Antibody substitutions against UPF0147 protein J07AB56_04310

The target is UPF0147 protein J07AB56_04310 from Candidatus Nanohaloarchaea.

Target sequence: MASAQSVKTRIERLTDDPEIPDDVSHKMREAVDELGGEGELSVRANSAASILQEIGNDPNISQHMRTEVWNLASKVENLEG

Starting antibody Fv: VH: EVQLQQSGPELVQPGASVKISCKTSGYKSTSYIFHWVKQSHGKSLEWIGGIILNNGITSYKQSFKDKATLTVDKSSSTAYMELNSLTSEDSAVYYCATGTFDYWGQGTLVTVSA VL: DILLTQSPAILSVSPGERVSFSCRASQSVYNYLHWFQQRINGSPRLLIEYANLPESGIPSRFSGSGSGTDFTLTINSVESEDIADYYCQQSYQIPHTFGSGTKLEIK

Predicted starting complex, target first:
């Protein structure tokens, strides 16, 4: 399983994509902030995953971005504390 | 550790259908995305399609749209692929994989007898 | 569909040598290019994500570089356990596609 830092790096890599919509990039940054915050990892991971799932359910994002967002949500939910 | 266990090998006649399963274990939670990949003997890997566990949304390579049907059982963390109207060209090893292809099943050999 | 062209088809080297695998995309995939190893009779194994991010547990001798259309996987000192086929794969556009592979042989 991936570490929290590894997952944060992958989220940050995706926010650097020049074609990423601004609102998606902003939401991904919020997810990184939740993961880097204070408190129990399981709580932070659940908060971050909720943000990513909201993006993943957006009917207007591309199939490619939907795939990346759901991949990240899965990795976040499976982080080990 | 994360593991993907696929159903066993299939030997079938032309025109038949098969349904391959892929069960995940070792996740704290389930993986949200499952992919299916075909590998014919001695050849490269070909993406068939993917499915999102949470909402059942699928995507397919166009050439497999009428050949493969992807489904999931969320309660058992199991993905399925059904291949219909089998021909010898469908003989291959079929893999499931999760996420960014970070975990792969052991493969399921499908042999369509002539 | 995005075509990934891998070259050469076969690399034959001695243990300890540095080797590089090339993957070229028919259009930009930005950094959505990943590398896999497949040993004989084995399943593919993810080595490098997003051009240059190693997967957990991958030996440090493996590294990736490139962006856009030209990508390289490098093994800085080949070991006998590295005998395998190597594939690149893009996730920028559906359908996801894989390269035709490069076979690594050890002399």
């Amino acid at each position: 399983m991936a570490s929290a830092q590894s997952v944060k790096t992958r989220i940050e890599r995706l926010t650097d994509d020049p074609e990423i919509p601004d609102d998606v990039s902003h939401k991904m940054r919020e997810a990184v902030d939740e993961l880097g915050g204070e408190g129990e990892l399981s709580v932070r991971a659940n908060s971050a995953a909720s943000i990513l799932q909201e993006i993943g359910n957006d009917p207007n994002i591309s199939q490619h971005m939907r795939t990346e967002v759901w991949n990240l949500a899965s990795k976040v939910e499976n982080l080990e504390g | 550790e994360v593991q993907l266990q696929q159903s066993g090998p299939e030997l079938v006649q032309p025109g038949a259908s098969v349904k391959i399963s892929c069960k995940t274990s070792g996740y704290k939670s389930t993986s949200y995305i499952f992919h299916w990949v075909k590998q014919s003997h001695g050849k490269s890997l070909e993406w068939i399609g993917g499915i999102i566990l949470n909402n059942g949304i699928t995507s397919y390579k166009q050439s497999f749209k009428d050949k493969a049907t992807l489904t999931v059982d969320k309660s058992s963390s199991t993905a399925y692929m059904e291949l219909n109207s089998l021909t010898s060209e469908d003989s291959a090893v079929y893999y499931c994989a999760t996420g960014t292809f970070d975990y792969w099943g052991q493969g399921t050999l499908v042999t369509v007898s002539a | 569909d995005i075509l990934l062209t891998q070259s050469p088809a076969i690399l034959s080297v001695s243990p300890g040598e540095r080797v590089s695998f090339s993957c070229r995309a028919s259009q930009s995939v930005y950094n959505y290019l990943h590398w896999f190893q497949q040993r004989i009779n084995g399943s593919p194994r993810l080595l490098i994500e997003y051009a240059n991010l190693p997967e957990s547990g991958i030996p440090s001798r493996f590294s990736g570089s490139g962006s856009g259309t030209d990508f390289t996987l490098t093994i800085n000192s080949v070991e006998s356990e590295d005998i395998a086929d190597y594939y690149c794969q893009q996730s920028y556009q559906i359908p996801h596609t894989f390269g035709s592979g490069t076979k690594l042989e050890i002399k």

Every structure and outcome here is computed, not measured. Numbering is sequential along each chain; H: and L: mark the antibody's heavy and light chains, and unprefixed residues are the target's.

We begin with H:G99Y + L:Y32Q. H:Gly99 in CDR-H3 grazes Asn71, while L:Tyr32 in CDR-L1 lies against Leu14, His64 and Glu68 and hydrogen-bonds to Asp17. The predicted call: worse. H:Tyr99 reaches Ser74, Lys75 and Asn78, but L:Gln32 only skims the ring's former partners, which probably outweighs that gain.

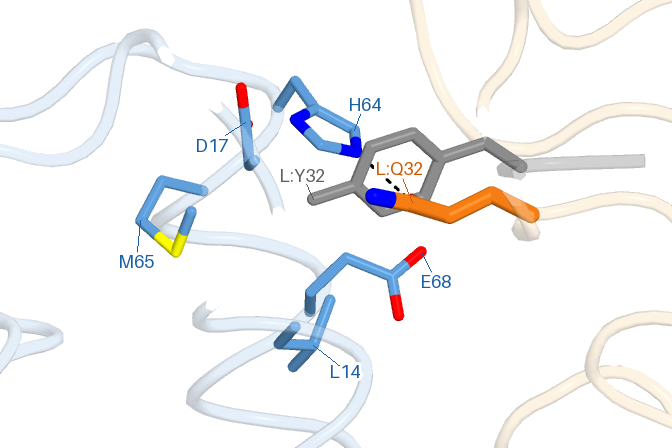
L:Y32Q (old side chain gray, new orange) among Leu14, Asp17, His64 and Glu68 (target residues blue). The close-ups each come from a single predicted structure, whose polar contacts are dashed; the text follows the consensus of the predictions, so the two can differ.

In L:Y50H, the CDR-L2 tyrosine touches Arg10 and Leu14 and hydrogen-bonds to Glu68, with a backbone bond to Arg13. Introducing it is predicted to raise binding. Histidine keeps those bonds but leaves Arg10 and Leu14; perhaps the smaller polar ring fits more easily. This mutant becomes the running best.

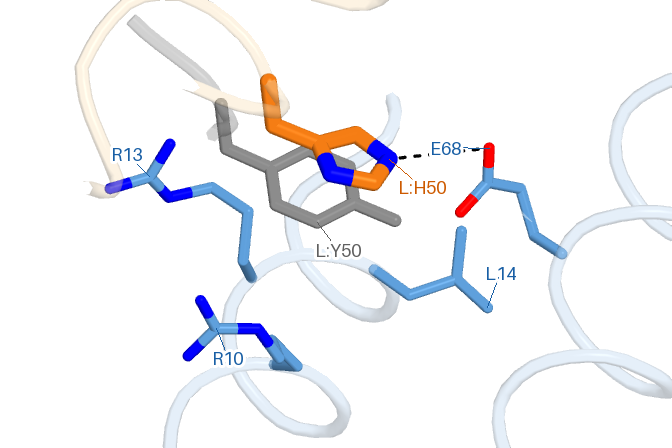
L:Y50H with Arg10, Arg13, Leu14 and Glu68.

Next is H:Y27R + H:G99Y. H:Tyr27 in CDR-H1 rests on Asn78, and H:Gly99 grazes Asn71. Incorporating both should leave modelled affinity about the same. The arginine forms a salt bridge with Glu80 and the tyrosine bonds to Glu68, yet added contacts bring no clear gain, so neither is kept.

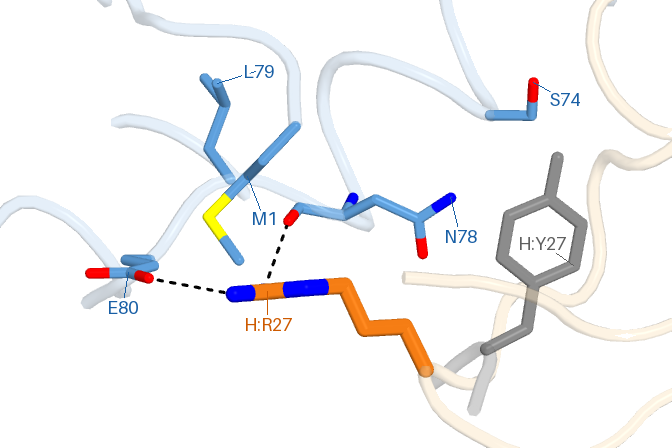
H:Y27R with Met1, Asn78 and Glu80.

L:Y30R + L:Y32M replaces both CDR-L1 tyrosines: L:Tyr30 lies on Pro18 and Glu19, and L:Tyr32 spans Leu14, Asp17, His64 and Glu68. Once both are in the sequence, predicted affinity is far lower. Arginine holds only Pro18, and methionine just brushes Leu14. A flexible chain probably cannot replace the broad ring and hydroxyl of L:Tyr32, though either substitution may contribute.

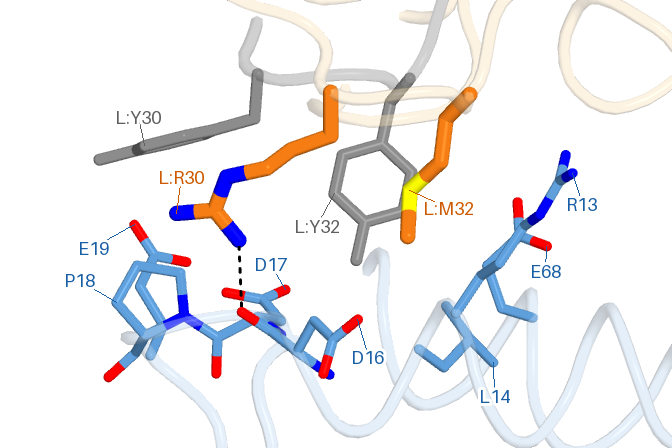
L:Y30R + L:Y32M near Leu14, Asp17, Pro18 and Glu19.

L:L53F alters a CDR-L2 leucine touching Arg13. The predicted call: no real difference. Phenylalanine leans on Arg10 instead, apparently an even trade, and the leucine stays.

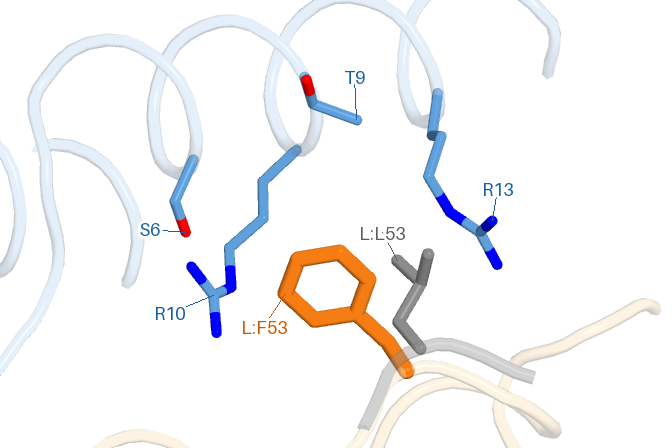
L:L53F with Arg10 and Arg13.

In L:N31T + L:Y92K, L:Asn31 hardly reaches Arg13, while L:Tyr92 in CDR-L3 touches His64 and hydrogen-bonds to Glu19. Introducing the pair is expected to raise binding. Threonine settles against Arg13; lysine forms a salt bridge with Glu19 and a backbone bond to His64. A positive charge plausibly suits this acidic loop, but the credit cannot be divided. Both join the running best.

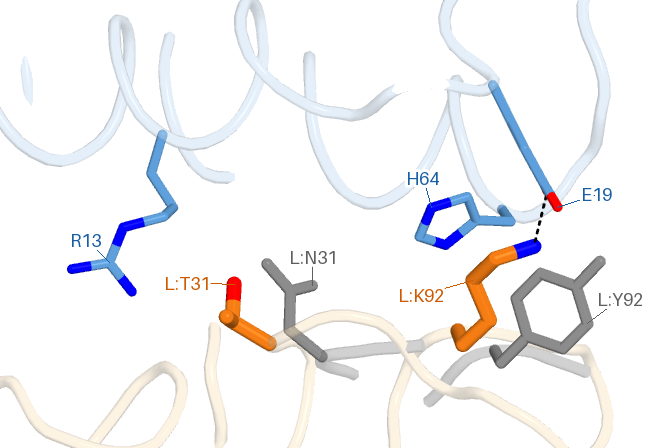
L:N31T + L:Y92K with Arg13, Glu19 and His64.

L:S91K replaces a serine that hydrogen-bonds to Glu68, with a backbone bond to His64. Incorporating it makes little difference to predicted affinity. Lysine retains only the backbone bond and forms no salt bridge with Glu68, so nearby opposite charge seems insufficient. Serine stays.

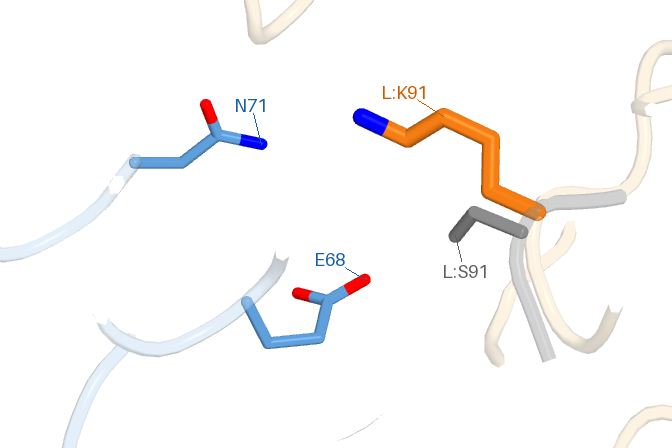
L:S91K near Glu68 and Asn71.

H:G99M + H:T100Q changes CDR-H3, where glycine grazes Asn71 and threonine sits against it. Once both are in, computed affinity is essentially unchanged. Methionine reaches Ser74 and Lys75 while glutamine draws away from Asn71, possibly cancelling out. Neither is kept.

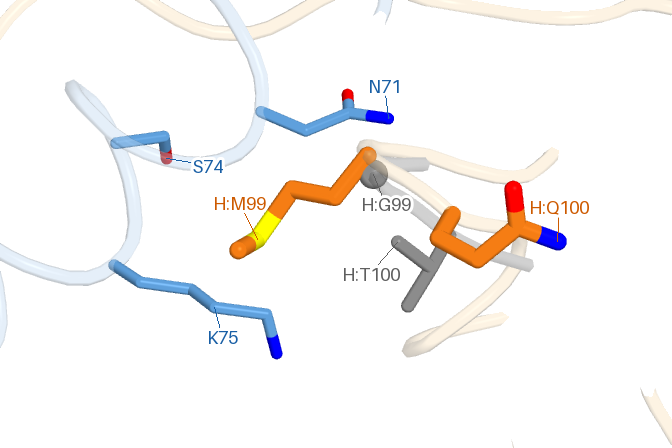
H:G99M + H:T100Q with Asn71, Ser74 and Lys75.

Consider L:Y30G + L:H50Y. L:Tyr30 now covers Arg13, Asp17 and Pro18 and bonds to the Arg13 main chain; L:His50 has a backbone bond to Arg13. The predicted call: about the same. Glycine loses steady contact, while the restored tyrosine touches Arg10 and bonds to Glu68, perhaps compensating. Histidine's advantage may therefore depend on its neighbours. The running best stands.

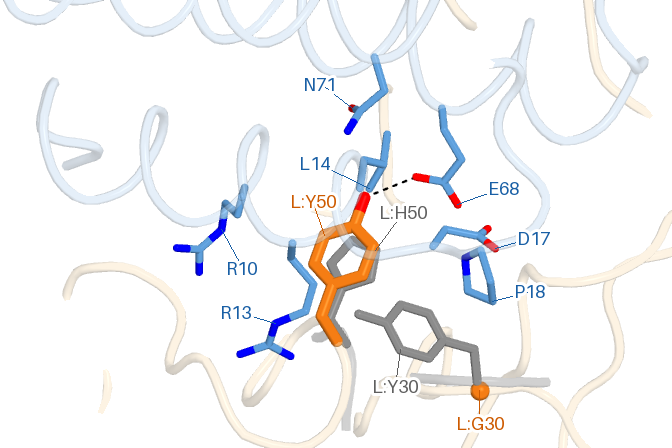
L:Y30G + L:H50Y with Arg10, Arg13, Pro18 and Glu68.

L:H50R + L:L53Q alters the histidine bonded to Arg13 and the leucine now lying along Thr9, Arg10 and Arg13. Introducing them is predicted to lower binding. Glutamine hydrogen-bonds to Arg13 but leaves Thr9 and Arg10, and arginine brings positive charge close to Arg13. Repulsion and lost packing are both plausible causes.

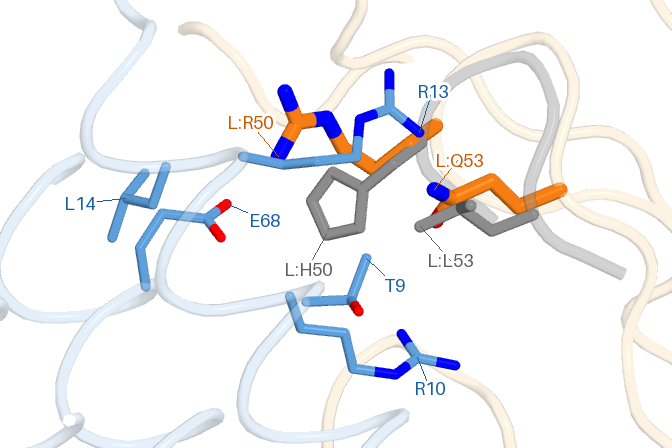
L:H50R + L:L53Q with Thr9, Arg10 and Arg13.

H:S29H + L:L53F changes a CDR-H1 serine hydrogen-bonded to Glu77 and that same leucine. Incorporating them is expected to boost affinity. Histidine lies against Ser74 and Glu77 and bonds to Asn78, while phenylalanine covers the leucine's partners. Since L:L53F alone was neutral, histidine may matter more, although that comparison used an earlier background. Both enter the running best.

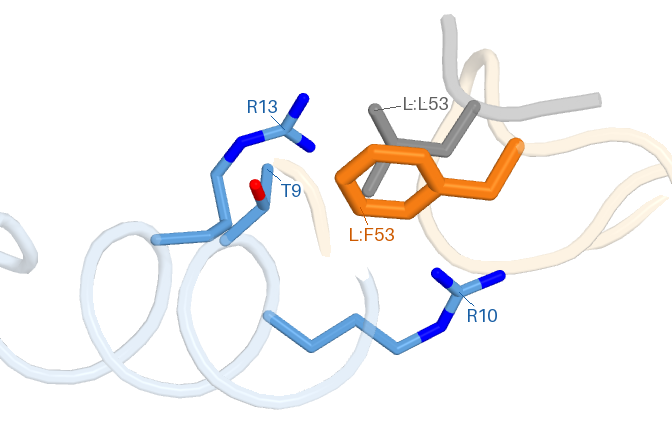
L:L53F with Thr9, Arg10 and Arg13.

L:E49Q alters a framework glutamate that forms salt bridges with Arg10 and Lys75. Once it is in the sequence, predicted affinity is lower. Glutamine manages only a hydrogen bond to Arg10, and H:Ser31 loses contacts too. Because the two side chains are similar in size, the missing negative charge is the likely cause.

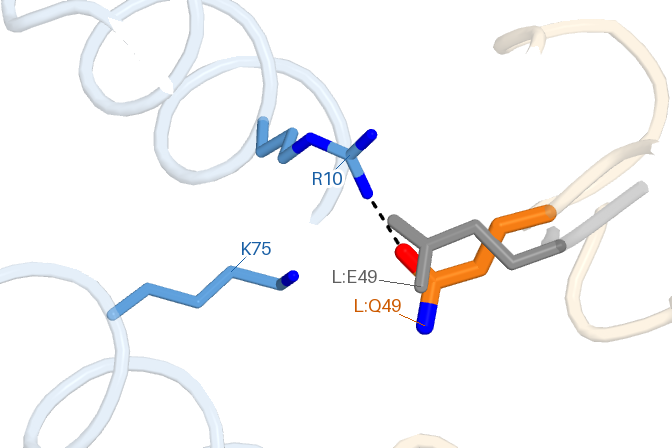
L:E49Q with Arg10 and Lys75.

H:N55M replaces a CDR-H2 asparagine hydrogen-bonded to Asn57. The predicted call: little difference. Methionine rests against Arg66 and Trp70, seemingly trading a polar bond for comparable packing, and is not kept. H:Ser31 loses the same contacts as with L:E49Q, which supports blaming that mutant's decline on charge.

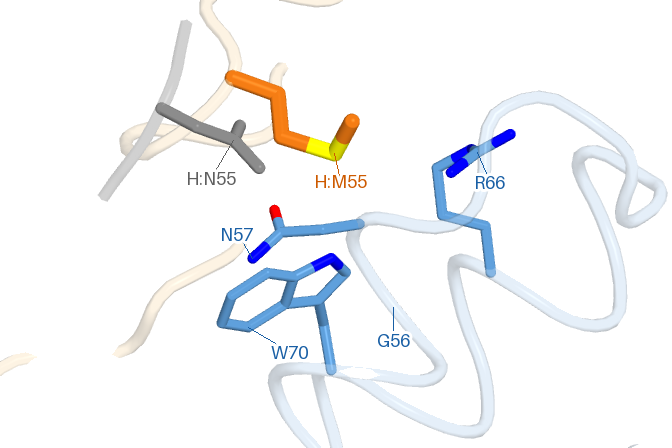
H:N55M with Asn57, Arg66 and Trp70.

In H:Y27S + L:K92L, H:Tyr27 now only skims Ser74, while L:Lys92 pairs with Glu19 and bonds to His64. Introducing both is predicted to lower binding. Serine makes no lasting contact, and leucine merely touches His64. As the tyrosine had little contact to lose, the lysine's missing bonds are the likelier explanation.

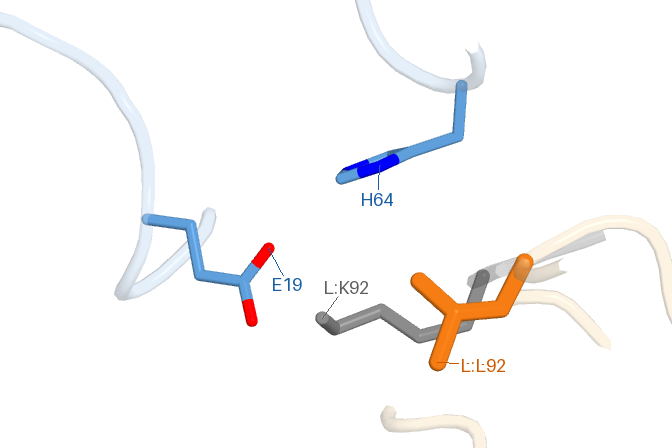
L:K92L with Glu19 and His64.

Next is H:S31G + L:S56E. H:Ser31 hydrogen-bonds to Gln53 and Glu77 and nestles against Trp70, Ala73 and Ser74; L:Ser56 grazes Met1. Incorporating the pair reduces modelled affinity. Glutamate makes closer contact with Met1, but glycine, lacking a hydroxyl, loses the bonds and most of the packing, probably the greater effect.

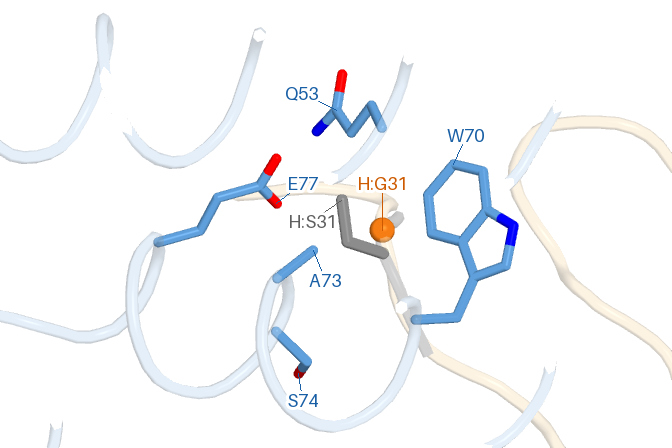
H:S31G with Gln53, Trp70, Ala73, Ser74 and Glu77.

H:H29S + L:T31K replaces the histidine spanning Ser74, Glu77 and Asn78 and a threonine now hydrogen-bonded to Arg13. Once both are in, expected affinity is lower. Serine again bonds to Glu77, while lysine places like charge beside Arg13, and L:Tyr30 loses hold of that arginine. Repulsion and the missing histidine may each contribute.

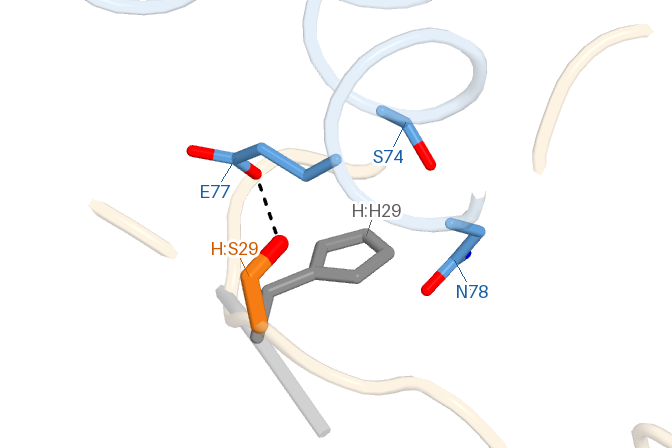
H:H29S with Ser74, Glu77 and Asn78.

H:S31T + L:Y30T changes the serine bonded to Gln53 and Glu77 and the tyrosine covering Arg13, Asp17 and Pro18. The predicted call: far worse. H:Thr31 only brushes Ser74, and L:Thr30 has no stable contact. The extra methyl may crowd the serine's site, and unlike in the L:Y30G mutant, there is no L:Tyr50 to offset the lost ring. Neither substitution is isolated.

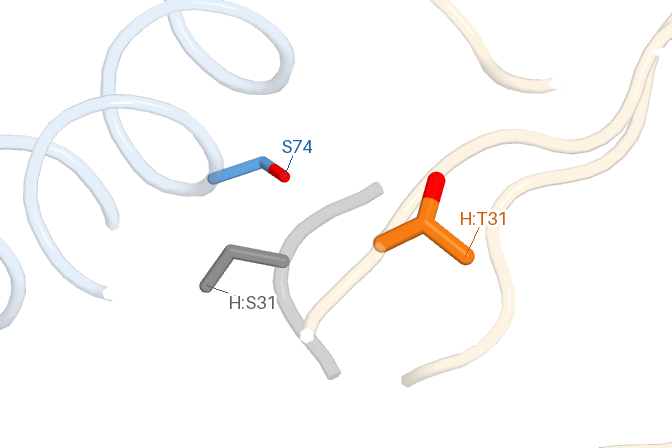
H:S31T near Ser74, with the old binder overlaid on the new pose.

The best design overall carries H:S29H + L:N31T + L:Y50H + L:L53F + L:Y92K. It is predicted to bind far better than the start, with a confidently modelled interface.

Its sequence: VH: EVQLQQSGPELVQPGASVKISCKTSGYKHTSYIFHWVKQSHGKSLEWIGGIILNNGITSYKQSFKDKATLTVDKSSSTAYMELNSLTSEDSAVYYCATGTFDYWGQGTLVTVSA VL: DILLTQSPAILSVSPGERVSFSCRASQSVYTYLHWFQQRINGSPRLLIEHANFPESGIPSRFSGSGSGTDFTLTINSVESEDIADYYCQQSKQIPHTFGSGTKLEIK

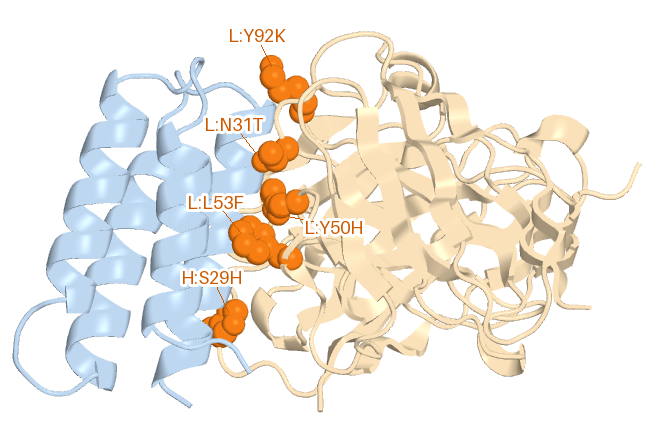
The whole final complex, with the target pale blue, the antibody pale orange and side chains differing from the start as orange spheres.

The predictions favor matching the target's charges: a negative L:Glu49 for Arg10 and Lys75, and a positive L:Lys92 for Glu19. Around Arg13 they favor uncharged residues, namely threonine at L:31, histidine at L:50 (tyrosine in some settings) and phenylalanine or leucine at L:53. They also favor L:Tyr32 between Leu14, Asp17, His64 and Glu68, with L:Tyr30 the safer choice over Pro18.

On the heavy chain, they favor a small hydroxyl at H:31 for Gln53 and Glu77, and probably histidine at H:29 beside Ser74 and Asn78. H:Ile33 and H:Ile52 cover Trp70 but remain untested. Larger side chains at H:55, H:99 and L:91 bring no clear predicted benefit. The changes to avoid, mostly inferred from paired substitutions, are adding positive charge beside Arg13, removing the L:Tyr32 ring, replacing H:Ser31 and neutralizing L:Glu49 or L:Lys92.